# Reading a nanobody interface, change by change

The target is a tail assembly chaperone from Burkholderiales, or possibly one domain of it.

Target sequence: MSKIVLGSTPKKITKDLSFPLLDGTVGKIEVDFIYRTRKAFAEFIDDHLVKMRAESTAAIEALKAKVADGDDSAASVVTEAELTLTTLDGQADFIMASVSGWNLDVKFDRDAVEQLVDEVPQAATAIIQSYRAAMTEGRLGN

Starting nanobody (VHH): QVQLVESGGGLVQAGGSLRLSCAASGSTDYIFLMGWYRQAPGKQRELVAAISTTGITIYADSVKGRFTLSRDNAKNTVYLQMNSLKPEDTAVYYCNVQDFVSYWGQGTQVTVSS

In silico complex, binder last:
Amino acid sequence: MSKIVLGSTPKKITKDLSFPLLDGTVGKIEVDFIYRTRKAFAEFIDDHLVKMRAESTAAIEALKAKVADGDDSAASVVTEAELTLTTLDGQADFIMASVSGWNLDVKFDRDAVEQLVDEVPQAATAIIQSYRAAMTEGRLGN
Amino acid sequence: QVQLVESGGGLVQAGGSLRLSCAASGSTDYIFLMGWYRQAPGKQRELVAAISTTGITIYADSVKGRFTLSRDNAKNTVYLQMNSLKPEDTAVYYCNVQDFVSYWGQGTQVTVSS
């Protein structure tokens, strides 16, 4: 039985995650989470949320500015792609800051994380939600 | 986890109006974008309208001037007022809410008859 020791926090927490795949099978990934205290996690979340809000707002305002300048051509069409790419970039930023490694055959780095968030959004969702639960509620994701 | 409850769809004649609503509940403190997408049979899902936390909105060109998106921040609810409806607006409409991940509603059918 392990006793709680204040001031001795783990550097990482390894977690097995499961998520549904489009073909109905269960995907699995093992990740190494970077430990954050609740105070450190609150700052981490605030920093990333501020960034994502600013980028989303700037993209929307840029579109409105083009219309206001009298550009009423097809170029003022809503850019779903721009909103999607901003979301994918924000998720990759989050994962790069919350995970230090995984059990996939590809090396853990920014390019591989960007590929994962684009190709396997269910895994990205599982990673992000499990990290939030672990750092705020003291629960490790299933 | 964020749960979404959609309502307001249905059958309406061309030129009519509908109001969709989507209420988000659960861990809603980090939501920064809410909106609506639609998918007609045989077509890809497309953005209809989205609204930021500061109330800045965008609309698909096909709905500008006819649809109005608004947000009630106290209720974490977004409303899509759809006026001057056309048969081309017939689709399943999906609520989308984003924090660091994307949440989708189950969809509500809107059918516009000529």

The site is helical. It mixes hydrophobic target residues, including I45, L49, M52, I60, L63, V67 and F94, with charged ones such as R53, K64, E80 and R132. Numbering runs sequentially along each chain, without an antibody scheme. Nothing here is measured experimentally: structures and binding effects are all computed predictions.

## I58F

Which is predicted to bind more strongly, the I58F candidate or the starting nanobody? The candidate, by a wide margin.

In CDR2, isoleucine lies against target I60, L63 and V78. Phenylalanine keeps L63 and trades the others for K64 and V67. Its broad ring probably suits this surface, where even lysine offers a hydrocarbon stem. The gain comes despite some lost packing at binder F32 and F100. This becomes the parent sequence, on which the next changes are made.

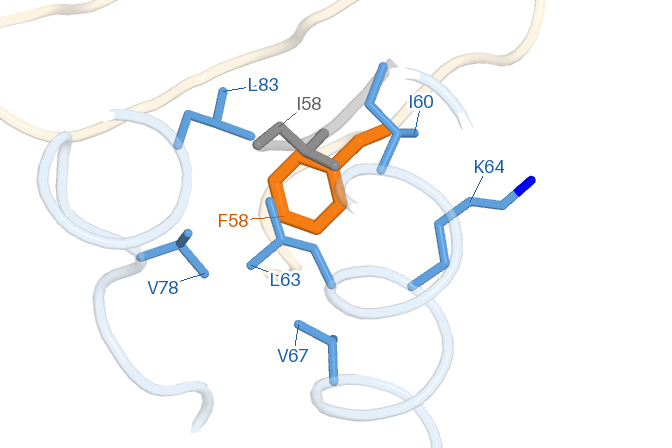
I58F, with the old side chain gray, the new one orange, and target residues including L63, K64 and V67 blue. The close-ups each come from a single predicted structure, whose polar contacts are dashed; a bond that most other predictions lack is treated as absent in the text.

## F58L and F100Y

Is F58L with F100Y affinity-enhancing, affinity-reducing or affinity-neutral? Affinity-reducing, in the prediction.

Leucine at binder 58 holds target L63 and K64 but loses V67. In CDR3, F100 nestles among target H48, L49, M52, F94 and I128. Tyrosine keeps much of that and adds hydrogen bonds to the H48 and L49 backbone. These may not repay burying a hydroxyl, though either change could cause the loss. The parent sequence stays.

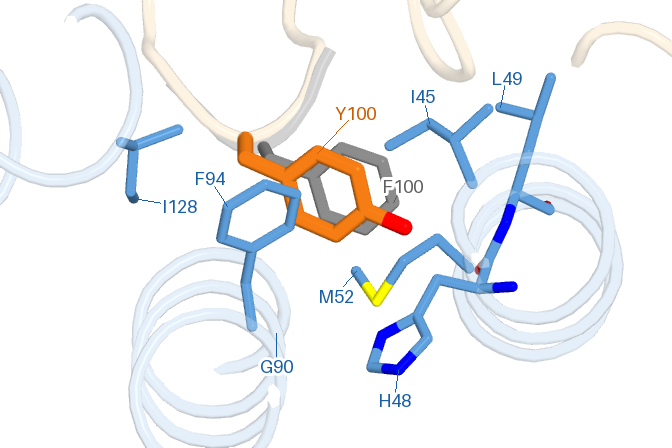
F100Y among target H48, L49, M52, F94 and I128.

## T53V and F58L

With T53V and F58L together, does predicted binding drop? Yes, steeply.

Binder T53, in CDR2, only grazes target R53, and valine finds no lasting contact. L58 now rests on target L63 and T79, giving up K64 and V67. Removing the ring is a likely cost, but we cannot separate it from removing the threonine hydroxyl.

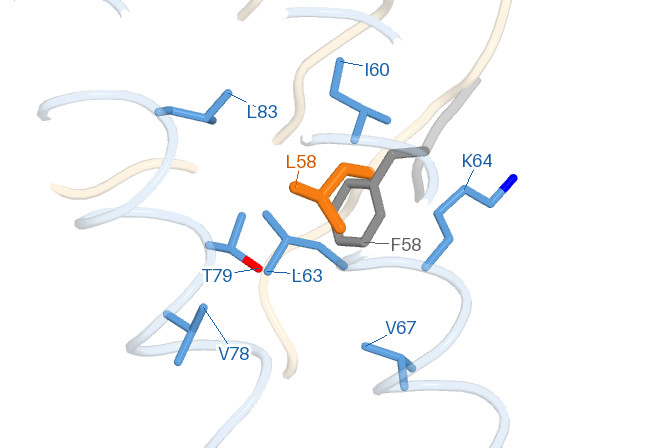
F58L beside target L63, K64, V67 and T79.

## L33E and T57S

Would L33E with T57S be a gain or a loss for binding? A predicted loss.

L33, in CDR1, sits against target I60 and L83. Glutamate hydrogen-bonds to target S56 and keeps I60 but leaves L83, and its charge may be poorly accommodated beside these oily residues. Meanwhile, serine at CDR2 position 57 loses threonine's backbone hydrogen bond to target K64. Either could contribute.

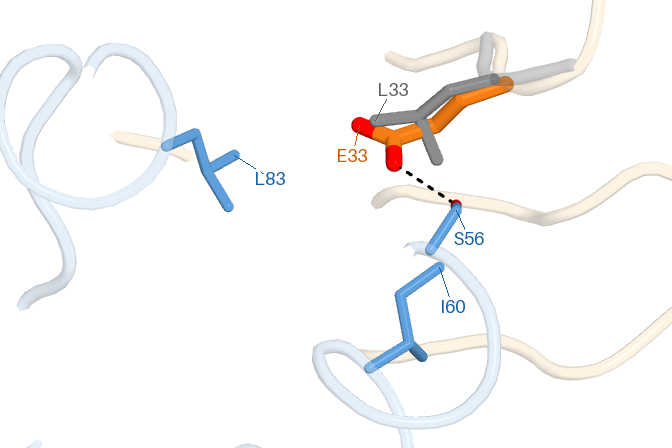
L33E with target S56, I60 and L83.

## D29S and Y103W

Set D29S with Y103W against the parent sequence: which binds more strongly? Neither; they are predicted to be about equal.

In CDR1, D29 skims target L49 and R53, while serine makes a backbone hydrogen bond to R53. In CDR3, tryptophan settles against target Q129, which tyrosine only brushes. Closer contact brings no evident advantage here, and neither change is kept.

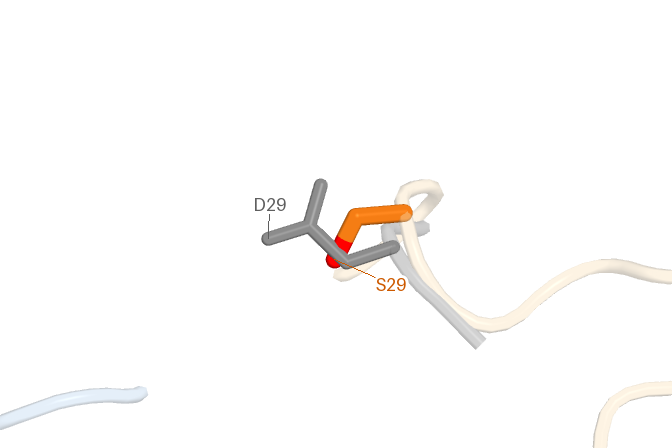
D29S, with no target residue near enough to draw.

## S27R and L33P

How should we classify the effect of S27R with L33P on affinity? As strongly reducing, by prediction.

Binder S27, in CDR1, lightly touches target R132, and L33 covers target I60 and L83. The candidate cannot be placed reliably on the target, so there are no new contacts to interpret. Proline might distort the binder's backbone, or arginine might repel R132, but both ideas are conjecture.

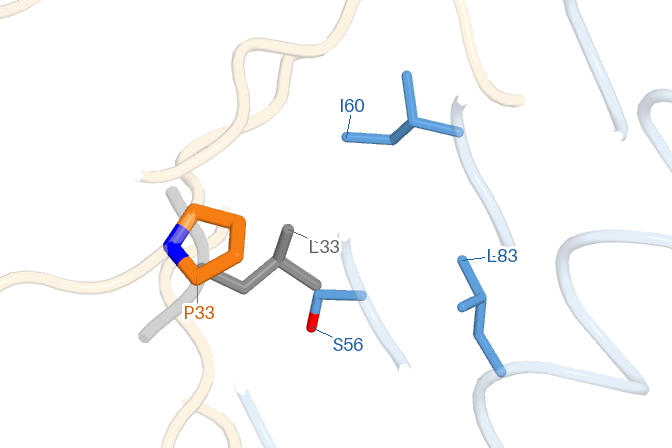
L33P with target S56, I60 and L83.

## F32Y

Does binding fall with F32Y? No, the prediction holds steady.

Both rings at this CDR1 position lie against target M52 and R53. The extra hydroxyl seems tolerated without finding a useful partner, so the parent sequence retains phenylalanine.

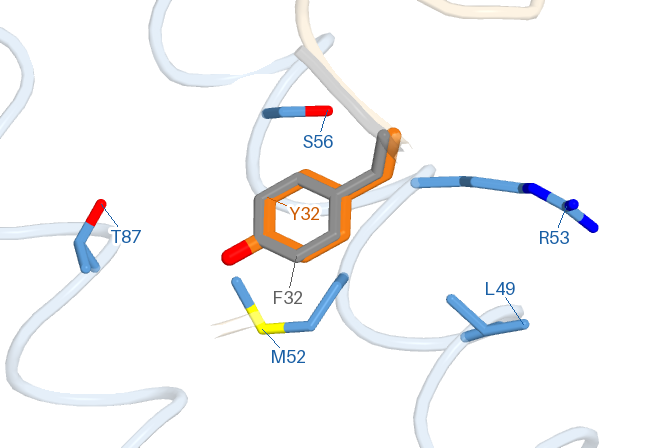
F32Y near target L49, M52, R53 and S56.

## I31L and L33M

Do I31L and L33M add up to a gain or a loss? A loss in computed binding.

At CDR1 position 31, either isomer scarcely reaches target R53. Methionine at 33 keeps target I60 and L83 and adds S56, so the contacts do not explain the decline. Ordering a more flexible side chain may carry a cost, though I31L could also be responsible.

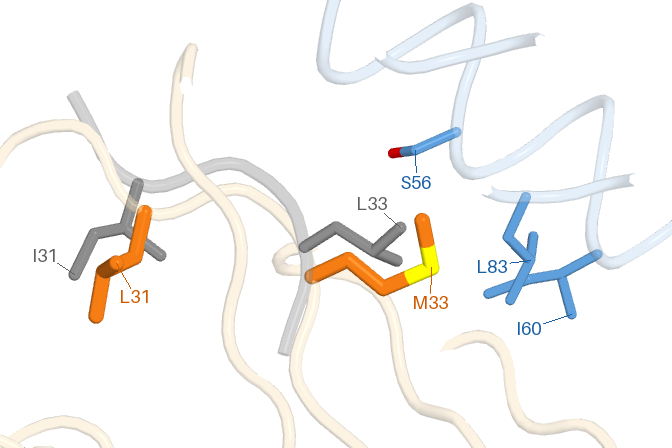
L33M and I31L with target S56, I60 and L83.

## T53L

Which should hold the target more tightly, T53L or the parent sequence? The prediction favors the parent sequence.

Leucine presses against target R53, where threonine makes only glancing contact, yet the candidate fares worse. Perhaps a small polar residue suits this spot beside an arginine. That would also fit the earlier candidate containing T53V.

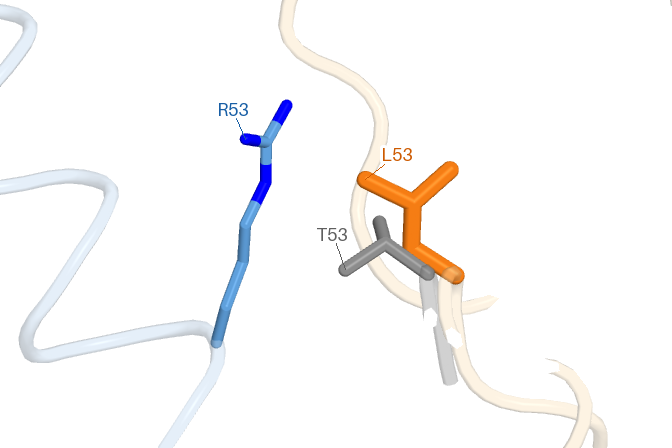
T53L beside target R53.

## Q98L

Does Q98L enhance affinity, reduce it or leave it alone? It reduces predicted affinity.

Binder Q98, in CDR3, both leans on target T87 and hydrogen-bonds to it. A leucine side chain cannot make that bond and hardly meets T87. Because this change stands alone, it is good evidence that the polar pairing matters.

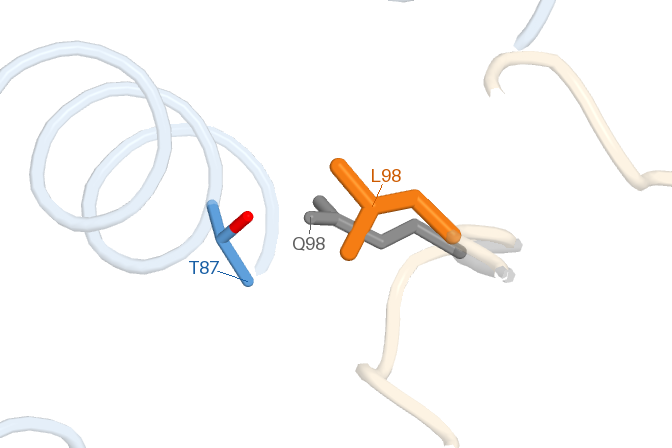
Q98L beside target T87.

## T57S and F100Q

Consider T57S with F100Q: does binding weaken? Yes, it is predicted to.

Serine again loses the backbone bond to target K64. Glutamine at binder 100 hydrogen-bonds to target H48 and R132 but lets go of L49 and M52. Polar bonds may be a poor substitute for filling this hydrophobic pocket, although T57S could share the blame.

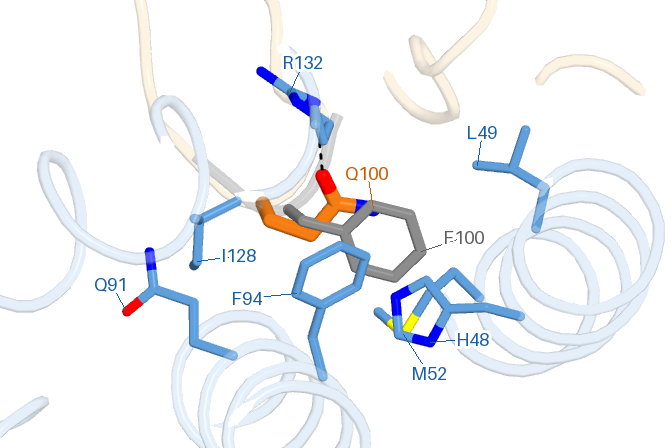
F100Q among target H48, L49, M52, F94 and R132.

## T57I and F58I

Would binding gain or lose from T57I with F58I? It loses heavily in the model.

Binder I57 lacks the backbone bond to target K64. I58 contacts target I60, L63 and K64 but misses V67. Since F58I undoes a large gain seen in isolation, it probably accounts for much of the fall.

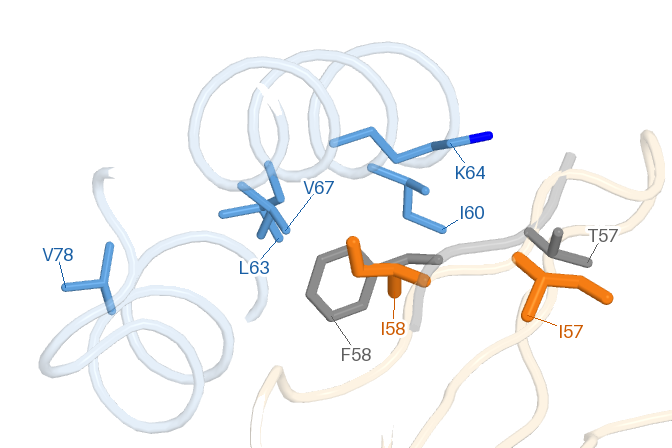
F58I and T57I with target I60, L63, K64 and V67.

## D29N

Between D29N and the parent sequence, which is the stronger binder? Neither; their predicted binding looks equivalent.

Aspartate and asparagine both hover at the fringe of target L49 and R53. The negative charge seems to contribute little in this setting, and D29 stays.

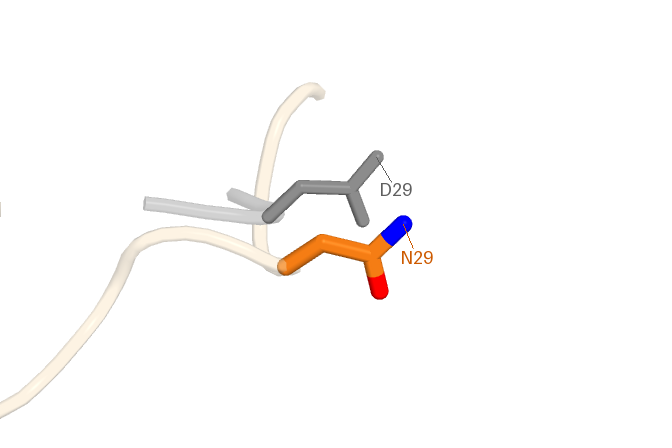
D29N, with no target residue within drawing distance.

## Y30T and I56L

Is the pair Y30T and I56L enhancing, reducing or neutral for affinity? Enhancing, the model predicts.

At CDR1 position 30, threonine gives up tyrosine's contact with target I45, keeps L49 and hydrogen-bonds to R132. At CDR2 position 56, leucine retains target T57 and E61 and extends to I60 and K64. Binder F32 and F100 also regain packing. Either the new bond or a closer fit could explain the improvement, and both changes enter the parent sequence.

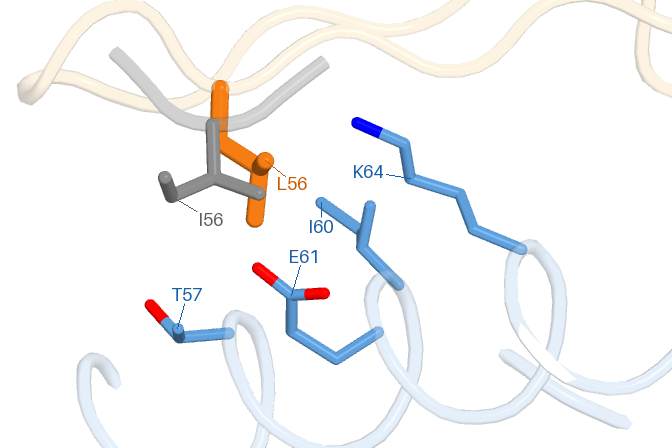
I56L against target T57, I60, E61 and K64.

## F58Y

Does F58Y lower binding? No, computed binding stays about level.

In the current parent sequence, F58 meets target L63, K64 and V78, whereas tyrosine only skirts target S76 and T79. The contacts do not explain why this costs so little. An aromatic ring may matter more than its exact modelled placement. F58 is retained.

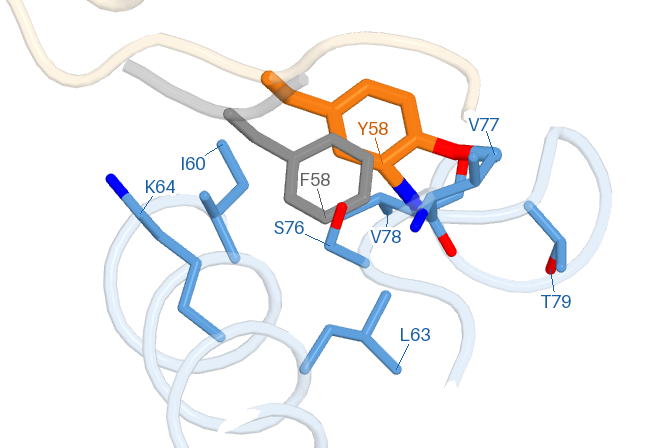
F58Y with target L63, K64, S76, V78 and T79.

## F32I and L56T

Are F32I and L56T together a gain or a loss? A gain in predicted binding.

Binder I32 keeps target L49, M52 and R53, releasing S56. Binder T56 keeps target I60 and E61, releasing target T57 and K64, and binder T57 loses its backbone bond to K64. In exchange, binder D29 and I31 form backbone hydrogen bonds to target R53, and binder T53 closes against it. Smaller side chains may let the loops gather around this arginine, though neither change can be credited alone. Both join the parent sequence.

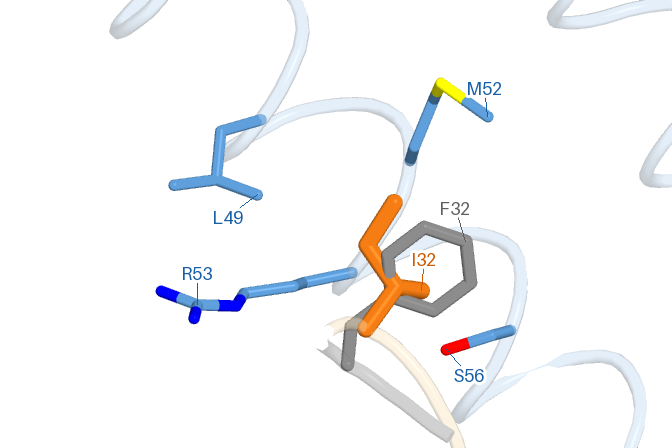
F32I near target L49, M52, R53 and S56.

## I31P

Which ranks as the stronger binder, I31P or the parent sequence? The parent sequence is predicted stronger.

Binder I31 makes a backbone hydrogen bond to target R53, while proline has no stable contact. Its constrained backbone, lacking an amide hydrogen, probably rearranges CDR1. Binder D29 switches from target R53 to a salt bridge with R132, and binder T30 leaves target L49 and R132 for a backbone bond to R53. These replacements apparently fall short.

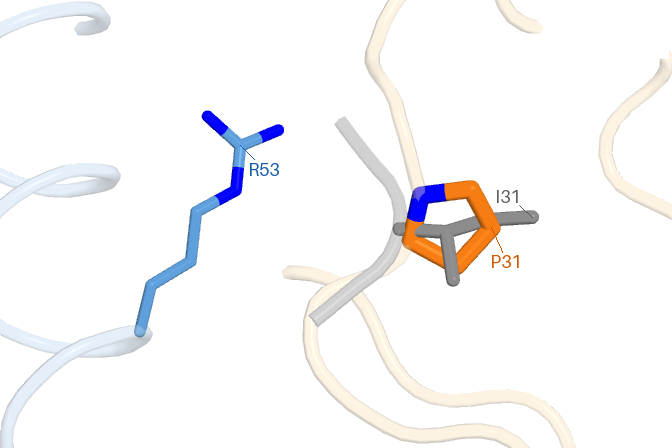
I31P beside target R53.

## T30E and F100H

Where do T30E and F100H belong: enhancing, reducing or neutral? Together they sharply reduce predicted affinity.

Binder E30 trades threonine's hydrogen bond to target R132 for a salt bridge with R53, while binder D29, I31 and T53 lose their hold on R53. Histidine at 100 keeps only target I45 and F94, losing H48, L49, M52, R132 and the backbone bond to Q91. Both a disturbed loop and a poorly filled pocket are plausible causes, and neither change is kept.

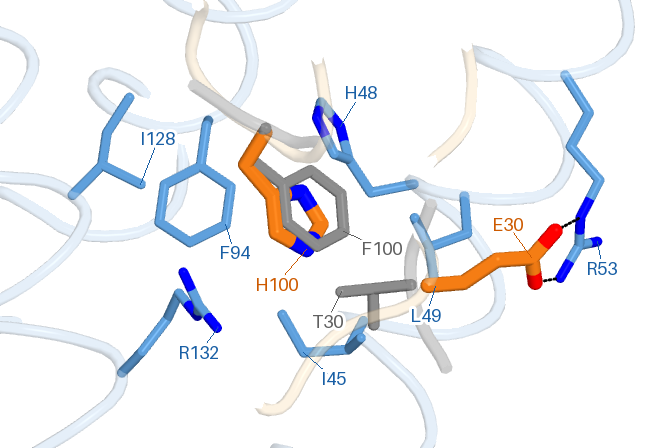
F100H and T30E with target I45, L49, R53, F94 and R132.

## What this target wants from a binder

The best design carries Y30T, F32I, I56T and I58F, and is predicted to bind far better than the start.

Final sequence: QVQLVESGGGLVQAGGSLRLSCAASGSTDTIILMGWYRQAPGKQRELVAAISTTGTTFYADSVKGRFTLSRDNAKNTVYLQMNSLKPEDTAVYYCNVQDFVSYWGQGTQVTVSS

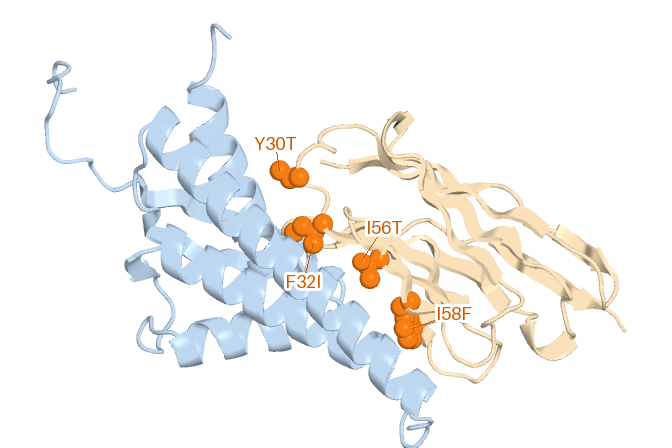
The final complex, with the target pale blue, the binder pale orange and side chains that differ from the start as orange spheres.

The predictions favor aromatic residues at two binder positions. At 58, phenylalanine faces target L63, K64 and V67 and gives the clearest single gain, with tyrosine about as good. At 100, phenylalanine fills the pocket around target L49, M52 and F94. Every candidate replacing it fares worse, as does every candidate replacing binder L33 against target I60 and L83, although all of these include a second change.

Around that packing, the predictions favor binder Q98 paired with target T87, a small polar residue at binder 53, and a CDR1 backbone free to bond with target R53. Threonines at binder 30 and 56 and isoleucine at 32 are supported only through paired changes. Salt bridges from binder D99 to target R132 and from binder R45 to target E80 also feature in the model, but go untested.

The predictions argue against proline at binder 31 and perhaps 33, aliphatic residues at 58, leucine at 53 or 98, and probably more polar side chains at 33 or 100. They also show that an added hydrogen bond or salt bridge need not improve a design, so weigh each new contact against what it displaces.